Researcher: The target is a DNA replication protein from Vagococcus, possibly just one domain of it: MARVLSVIESSVLNLVPQGMDNRRNLKEIASLIDLDMRSIQEIINRLISYGVPICAFRGNNQSGVYIPTNQEELRLGTRAVKSQIKEMMIRVDRVEKADLINWKSAVVTTKQSELEV

The starting minibinder is: SDESDAELRERYRELNPDDQEEVRELLREVMALINGDPDFEISDELWDSLFEGVLDYFLEDPDLDDDDIYSGISFMLAQMIVIFRREIAELQ

This is the structural model for those sequences.
Amino acid sequence: MARVLSVIESSVLNLVPQGMDNRRNLKEIASLIDLDMRSIQEIINRLISYGVPICAFRGNNQSGVYIPTNQEELRLGTRAVKSQIKEMMIRVDRVEKADLINWKSAVVTTKQSELEV
Amino acid sequence: SDESDAELRERYRELNPDDQEEVRELLREVMALINGDPDFEISDELWDSLFEGVLDYFLEDPDLDDDDIYSGISFMLAQMIVIFRREIAELQ
Repeated sequence: MARVLSVIESSVLNLVPQGMDNRRNLKEIASLIDLDMRSIQEIINRLISYGVPICAFRGNNQSGVYIPTNQEELRLGTRAVKSQIKEMMIRVDRVEKADLINWKSAVVTTKQSELEV
Repeated sequence: SDESDAELRERYRELNPDDQEEVRELLREVMALINGDPDFEISDELWDSLFEGVLDYFLEDPDLDDDDIYSGISFMLAQMIVIFRREIAELQ
């Protein structure tokens, strides 16, 4: 069964162009439908969660969203996100290891006894 | 701190509290997927580290304003959720 989009969801989706070269800035979409940027982003996020393949491309004063029409456009639209996922995993590991180091410093009293001062 | 810290702090101030709260909720969902724990809680220390990293990514473009930063971060985190769900499904 296909998901039935709300009126506002359908309106926003119709404003997302097909093809990376046609990409449209979110501020423009918000202006065209007379909603604030937060509302537009929430609707876009819901459409993504429903499986609509909305991608973003950022570069050279032409940031915007689009629906990919081929595999190259899809790969370009997801490459940066995949790279940031890897960066986030590294940062999680760094924070968790810092907590382990701090924990060991808290038990220095046992080491003080062994070091005799 | 150096000039890099001052620029980052100013970018934090450009996001309003409602936008930052929404970004933190999206980040919690990403982390819940990564850890396989739907009740995952983000500590303030982890939040600061992750948000700083995401903000650094967008600071590469000096022409972005508050709305561009919010929408970029929000969109990226929403895509991460979809990508992680797909990757998890493909593993098992």

Modeller: Every structure and outcome here is a computed prediction, and none has been checked by experiment.

Researcher: Take F40->I, L50->I and F75->V together. Binder F40, in a loop, has no lasting target contact, L50 rests against target M88, and F75 nestles among target I44, I48, I54, C55, A56 and V65.

Modeller: This mutant is predicted to impair binding, and it has no reliable pose. Each new side chain branches close to the backbone, which could disturb packing, but their effects can't be separated here.

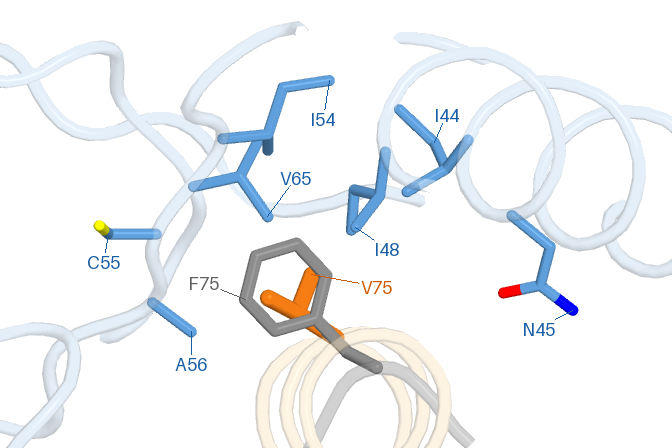
Binder F75->V near target I44, I48 and A56, with the old side chain gray, the new one orange and target residues blue. Each close-up shows one of several predicted models, with close polar atoms joined by dashes; the description keeps to bonds found in a majority of the models.

Researcher: What about F75->V alone, in that same hydrophobic pocket?

Modeller: Predicted affinity is about the same, so the parent stays. Valine touches only target I48 and A56. Binder A78 gains contact with target I48, while binder S74 loses its hydrogen bond to target N45. The ring seems dispensable, which suggests the previous loss involved F40->I or L50->I.

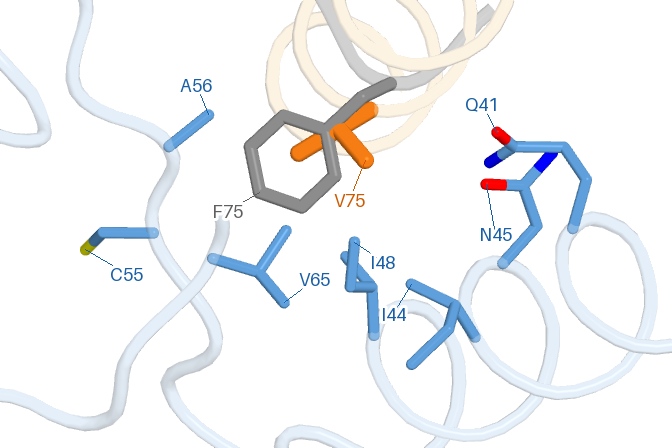
Binder F75->V among target I44, I48, C55 and A56.

Researcher: S49, in the binder's third helix, just grazes target R91 and V95. How does S49->F fare?

Modeller: It is expected to hurt. No dependable pose emerges, though a bulky, nonpolar ring may be a poor neighbour for the charged arginine.

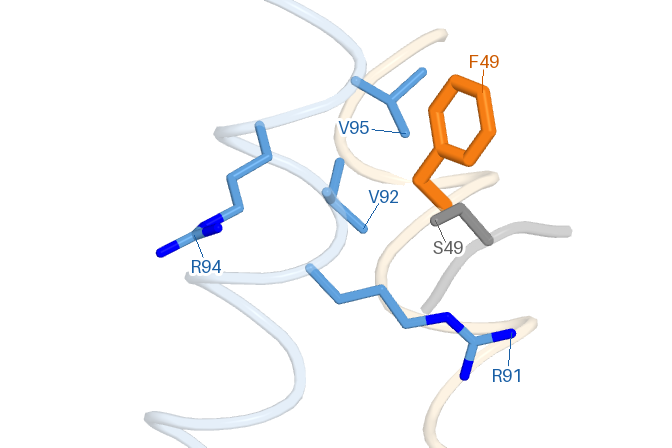
Binder S49->F beside target R91, R94 and V95.

Researcher: Binder F58, on the same helix, lies against target R58. And F58->Y?

Modeller: Predicted affinity is lower, with the placement uncertain. Tyrosine keeps the ring and adds only a hydroxyl, so the original contact doesn't explain the loss.

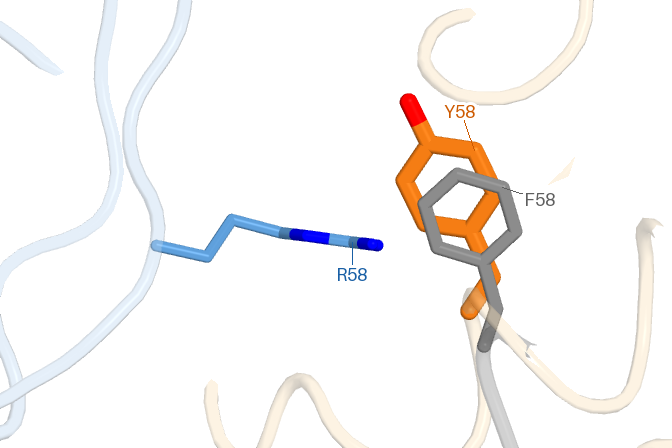
Binder F58->Y next to target R58.

Researcher: Binder E60 only brushes that arginine. What does E60->L do?

Modeller: It is predicted to be very harmful, leaving no trustworthy pose. Glutamate may supply useful attraction to target R58 even without close contact, and leucine removes that charge.

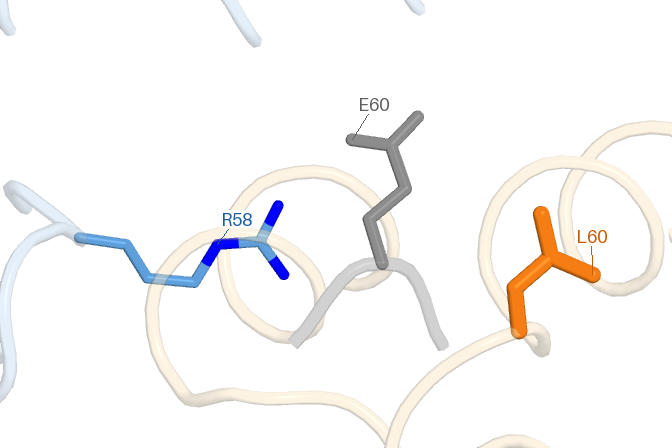
Binder E60->L near target R58, overlaid on the parent's pose.

Researcher: Suppose we combine E60->F, F75->L and I83->V. Binder E60 is near target R58, F75 sits in its pocket, and I83, also in the fourth helix, touches target V81.

Modeller: That is expected to reduce affinity sharply, and the binder has no convincing placement. Losing the glutamate again is a plausible cause, but either of the other replacements could contribute.

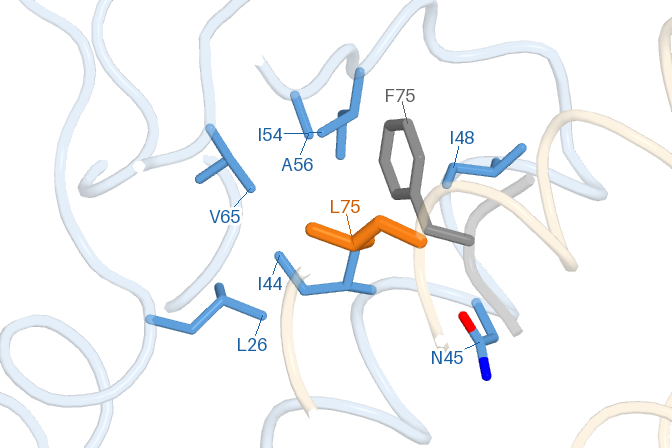
Binder F75->L among target I44, I48, I54 and A56.

Researcher: Back at the serine that skims target R91 and V95, what about S49->D?

Modeller: It is predicted to be harmless, with no real gain, so the parent is kept. Aspartate lies against target R91 and forms a salt bridge with it. The cost of stripping water from both charges may cancel the benefit.

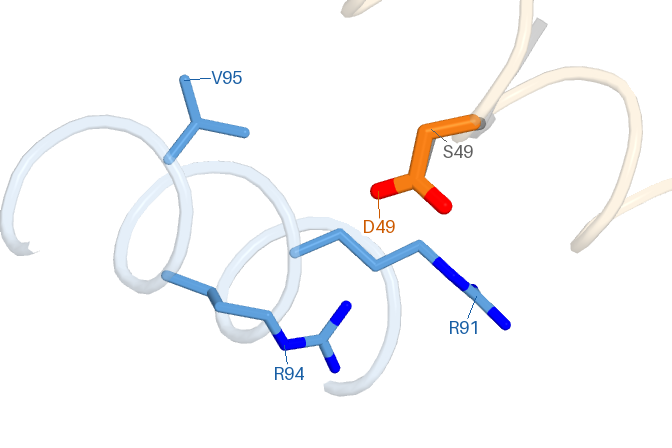
Binder S49->D beside target R91, R94 and V95.

Researcher: Consider G53->R, V54->L and S74->Y. In the binder's third helix, G53 lightly touches target Q84 and R91, and V54 grazes target M88. Binder S74 meets target Q41 and hydrogen-bonds to N45.

Modeller: Binding is predicted to be impaired, and the pose is unresolved. All the replacements add bulk, and the arginine brings positive charge near target R91. Crowding or repulsion is possible, with no single culprit identifiable.

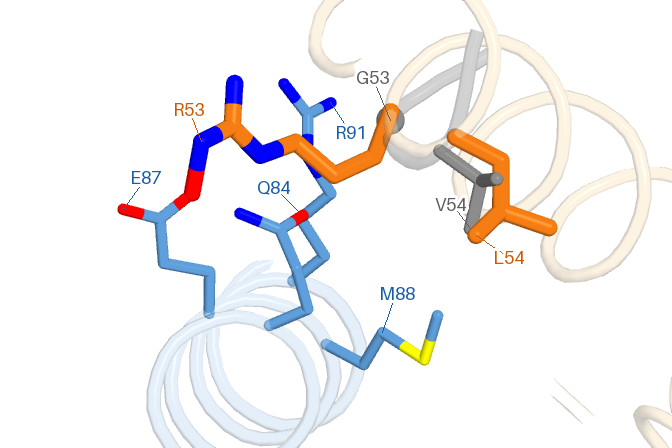
Binder G53->R and V54->L near target Q84, E87, M88 and R91.

Researcher: Binder L64, in a loop, makes glancing contact with target R58. Does L64->Y change anything?

Modeller: It is expected to hurt. Aromatic rings can stack against arginine, but there is no credible pose to show that here, and the contacts offer no explanation.

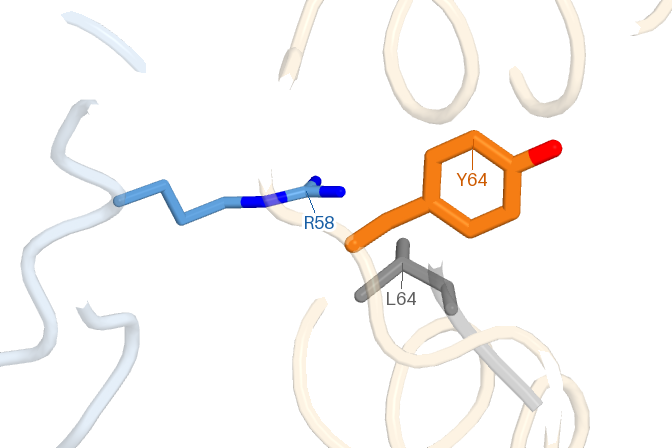
Binder L64->Y next to target R58.

Researcher: And G53->D, where the glycine just reaches target Q84 and R91?

Modeller: Predicted affinity drops, with no settled pose. Both an acidic and a basic side chain have now appeared here in poorer mutants. Space may matter more than charge, although only aspartate is seen in isolation.

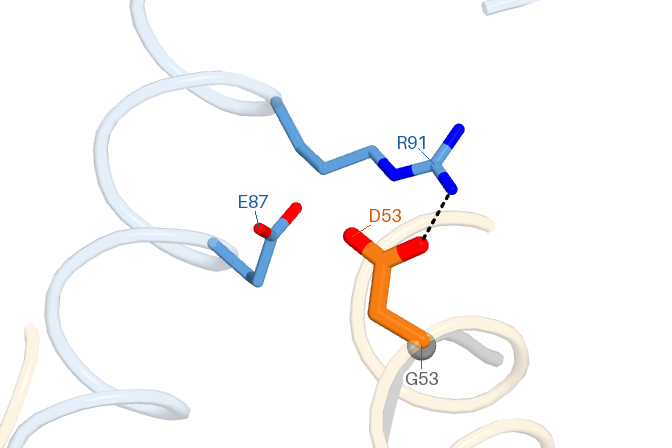
Binder G53->D near target E87 and R91.

Researcher: How about D18->S, E22->M and F75->P? In the binder's second helix, D18 brushes target R38, and E22 forms a salt bridge with it while sitting near target E42. F75 occupies the hydrophobic pocket.

Modeller: The combination is predicted to be harmful and gives no clear pose. It removes acidic groups near target R38 and puts proline, which lacks a backbone NH for hydrogen bonding, inside a helix. Either could matter.

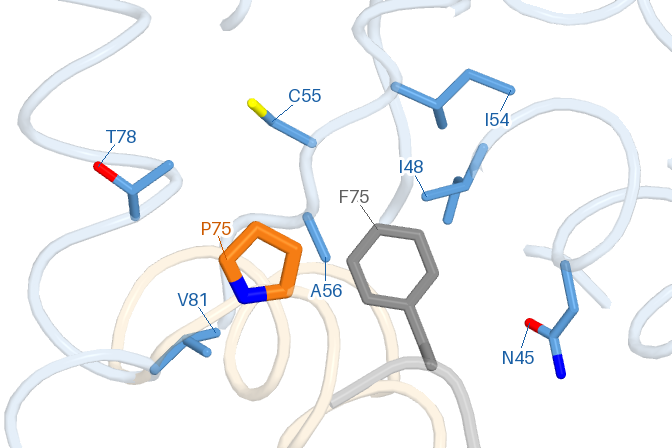
Binder F75->P near target I48, I54 and A56, overlaid on the parent's pose.

Researcher: Binder I83 rests on target V81. What happens with I83->K?

Modeller: Predicted affinity is far lower, and no reliable complex forms in the model. Lysine probably brings a charge into a hydrophobic patch around target V81 and I85, with target K82 nearby to repel it.

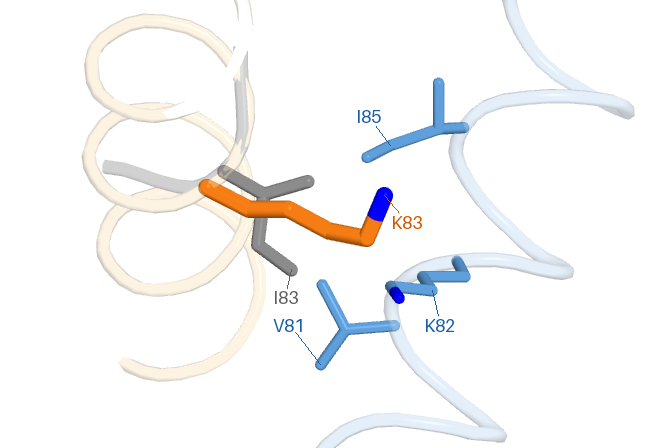
Binder I83->K near target V81, K82 and I85, overlaid on the parent's pose.

Researcher: Take E22->N, E45->M and F84->I. Binder E22 pairs with target R38, E45 touches target V95 near the like-charged D99, and F84 lies against target I85.

Modeller: This is predicted to be neutral, so the parent stands. Binder N22 makes no lasting contact, M45 just reaches target R91, and I84 still meets target I85. The salt bridge looks expendable here, perhaps because unfavourable pairings with target E42 and D99 go too.

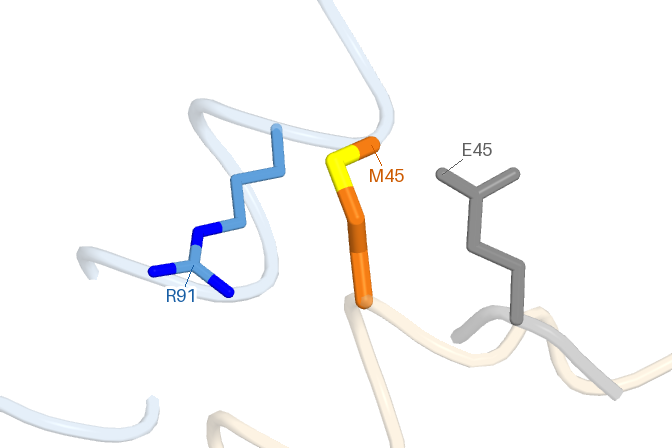
Binder E45->M near target R91, with the old binder overlaid on the new pose.

Researcher: What if the light contact with target R91 and V95 comes from alanine, S49->A?

Modeller: That is expected to reduce affinity, and the pose becomes doubtful. Serine and aspartate do better here than either alanine or phenylalanine, so the position probably needs a polar group facing target R91.

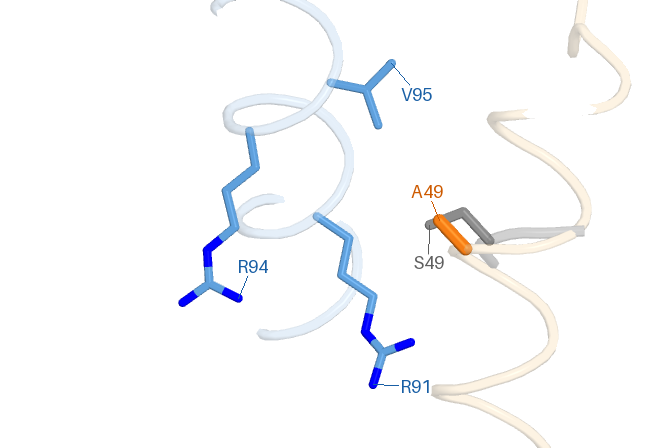
Binder S49->A beside target R91, R94 and V95.

Researcher: And E45->W, S49->Y and F58->E together? Binder E45 touches target V95, S49 skirts target R91 and V95, and F58 leans on target R58.

Modeller: They are expected to hurt badly, and no pose holds up. Large rings arrive beside the same target helix while the ring against target R58 disappears. That fits earlier losses at binder positions 49 and 58, without isolating a cause.

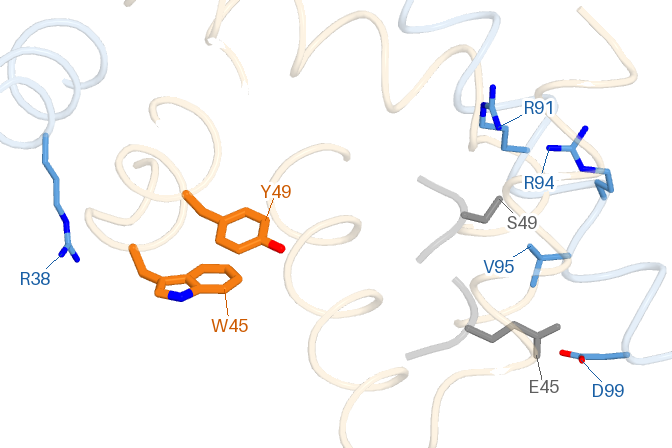
Binder S49->Y and E45->W near target R91, V95 and D99, overlaid on the parent's pose.

Researcher: What about V54->I, S71->E and M76->F? Binder V54 grazes target M88. In the fourth helix, S71 has only faint contact with target L26, M37 and Q41, and M76 touches target Q84.

Modeller: This mutant is predicted to improve binding greatly and becomes the parent. Binder F76 covers target A80, V81 and Q84, E71 lies against target L26 and M37, and I54 lightly touches target Q84 and M88. Elsewhere, binder M31 gains target M89 and binder F40 gains target V92 and E96, though binder Y57 loses its backbone hydrogen bond to target R58. The larger side chains probably fill underused space, but no replacement can take the credit alone.

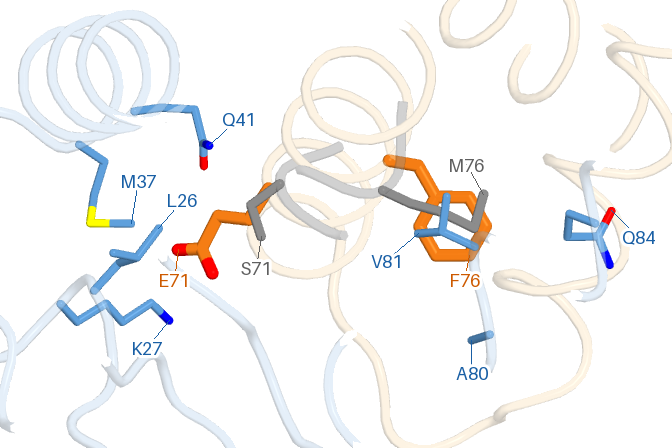
Binder M76->F and S71->E with target L26, M37, A80, V81 and Q84.

Researcher: On this parent, consider N35->D, I54->L and M80->K. Binder N35 hydrogen-bonds to target E96, I54 brushes target Q84 and M88, and M80 sits against target I85 and M88.

Modeller: Predicted affinity falls steeply, with no dependable pose. Lysine would place a charge on hydrophobic surface, and aspartate would face the like-charged target E96. Both are plausible causes, and the leucine can't be cleared either.

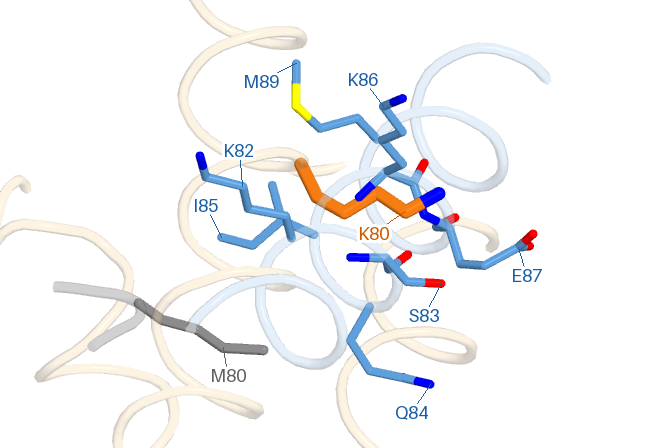
Binder M80->K near target Q84, I85 and M89, overlaid on the parent's pose.

Researcher: Binder E52, in the third helix, has no persistent contact with the target. What does E52->D do?

Modeller: It is expected to enhance affinity, and this mutant is the new parent. Aspartate doesn't engage the target either, although binder N35 gains a hydrogen bond to target D93. Any effect is presumably indirect, since the local contacts don't account for it.

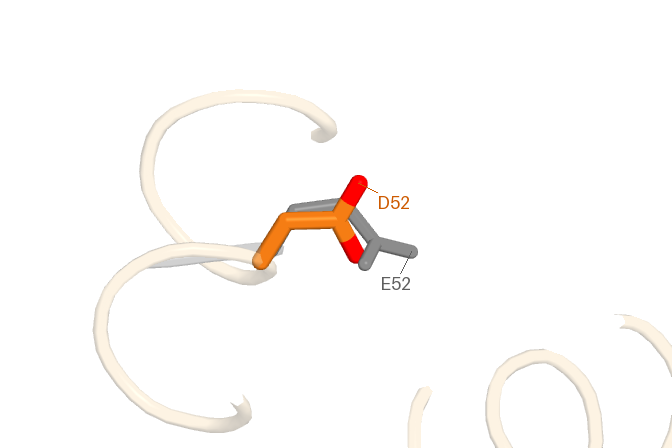
Binder E52->D, with no target residue close enough to be drawn.

Researcher: How do F40->Y, S74->P and F84->L fare? Binder F40 now lies on target V92 and E96, S74 touches target Q41 and hydrogen-bonds to N45, and F84 meets target I85.

Modeller: They are predicted to impair binding severely. Binder Y40 keeps target E96 but loses V92, P74 only skims target Q41 and N45, and L84 still touches target I85. Binder I83 gains target V81, while binder W47 loses target M88. Poorer hydrophobic packing and proline within the helix may both contribute. The missing hydrogen bond seems insufficient as an explanation, since F75->V loses it without predicted harm.

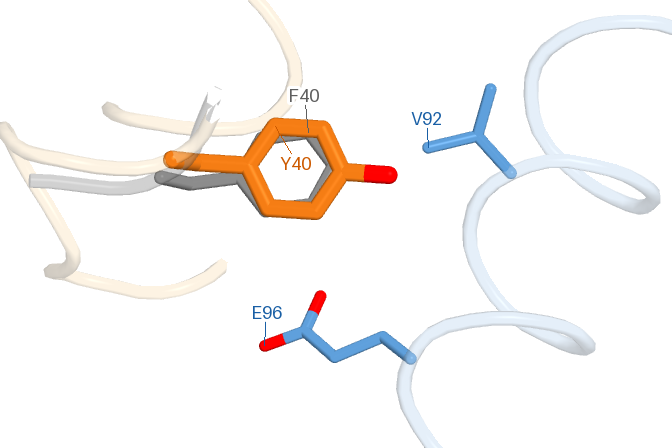
Binder F40->Y beside target V92 and E96.

Researcher: Which design comes out best overall?

Modeller: The one carrying V54->I, S71->E, M76->F and E52->D. Its predicted binding is far better than the starting design's, and its modelled interface is well defined. Its sequence is: SDESDAELRERYRELNPDDQEEVRELLREVMALINGDPDFEISDELWDSLFDGILDYFLEDPDLDDDDIYEGISFFLAQMIVIFRREIAELQ

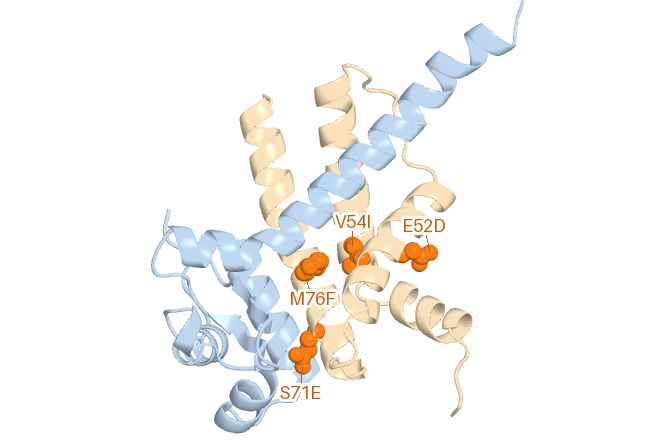
The final complex, with the target pale blue, the binder pale orange and side chains that differ from the start as orange spheres.

Researcher: So what does this target want from a binder?

Modeller: The predictions favour broad hydrophobic cover of the target helix bearing A80, V81, I85, M88, M89 and V92. Binder L27, M31, F40, L46, W47, L50, F76, M80, I83 and F84 provide it. The pocket around target I48 and A56 takes a nonpolar residue at binder position 75, where valine does about as well as phenylalanine. The best design also sets binder E71 against target L26 and M37, and keeps I54 and D52, whose roles are less clear.

Around that core, the predictions favour matched polar groups: serine or aspartate at binder position 49 for target R91, and binder N35 for target D93 and E96. Near target R58, they favour keeping binder F58, E60 and L64, with binder D61 supplying a salt bridge.

They argue against lysine at binder position 83, nonpolar residues at 49 or 60, tyrosine at 58 or 64, and aspartate in place of G53. Lysine at 80 and proline in the fourth helix also look unfavourable, though that evidence comes only from combined replacements.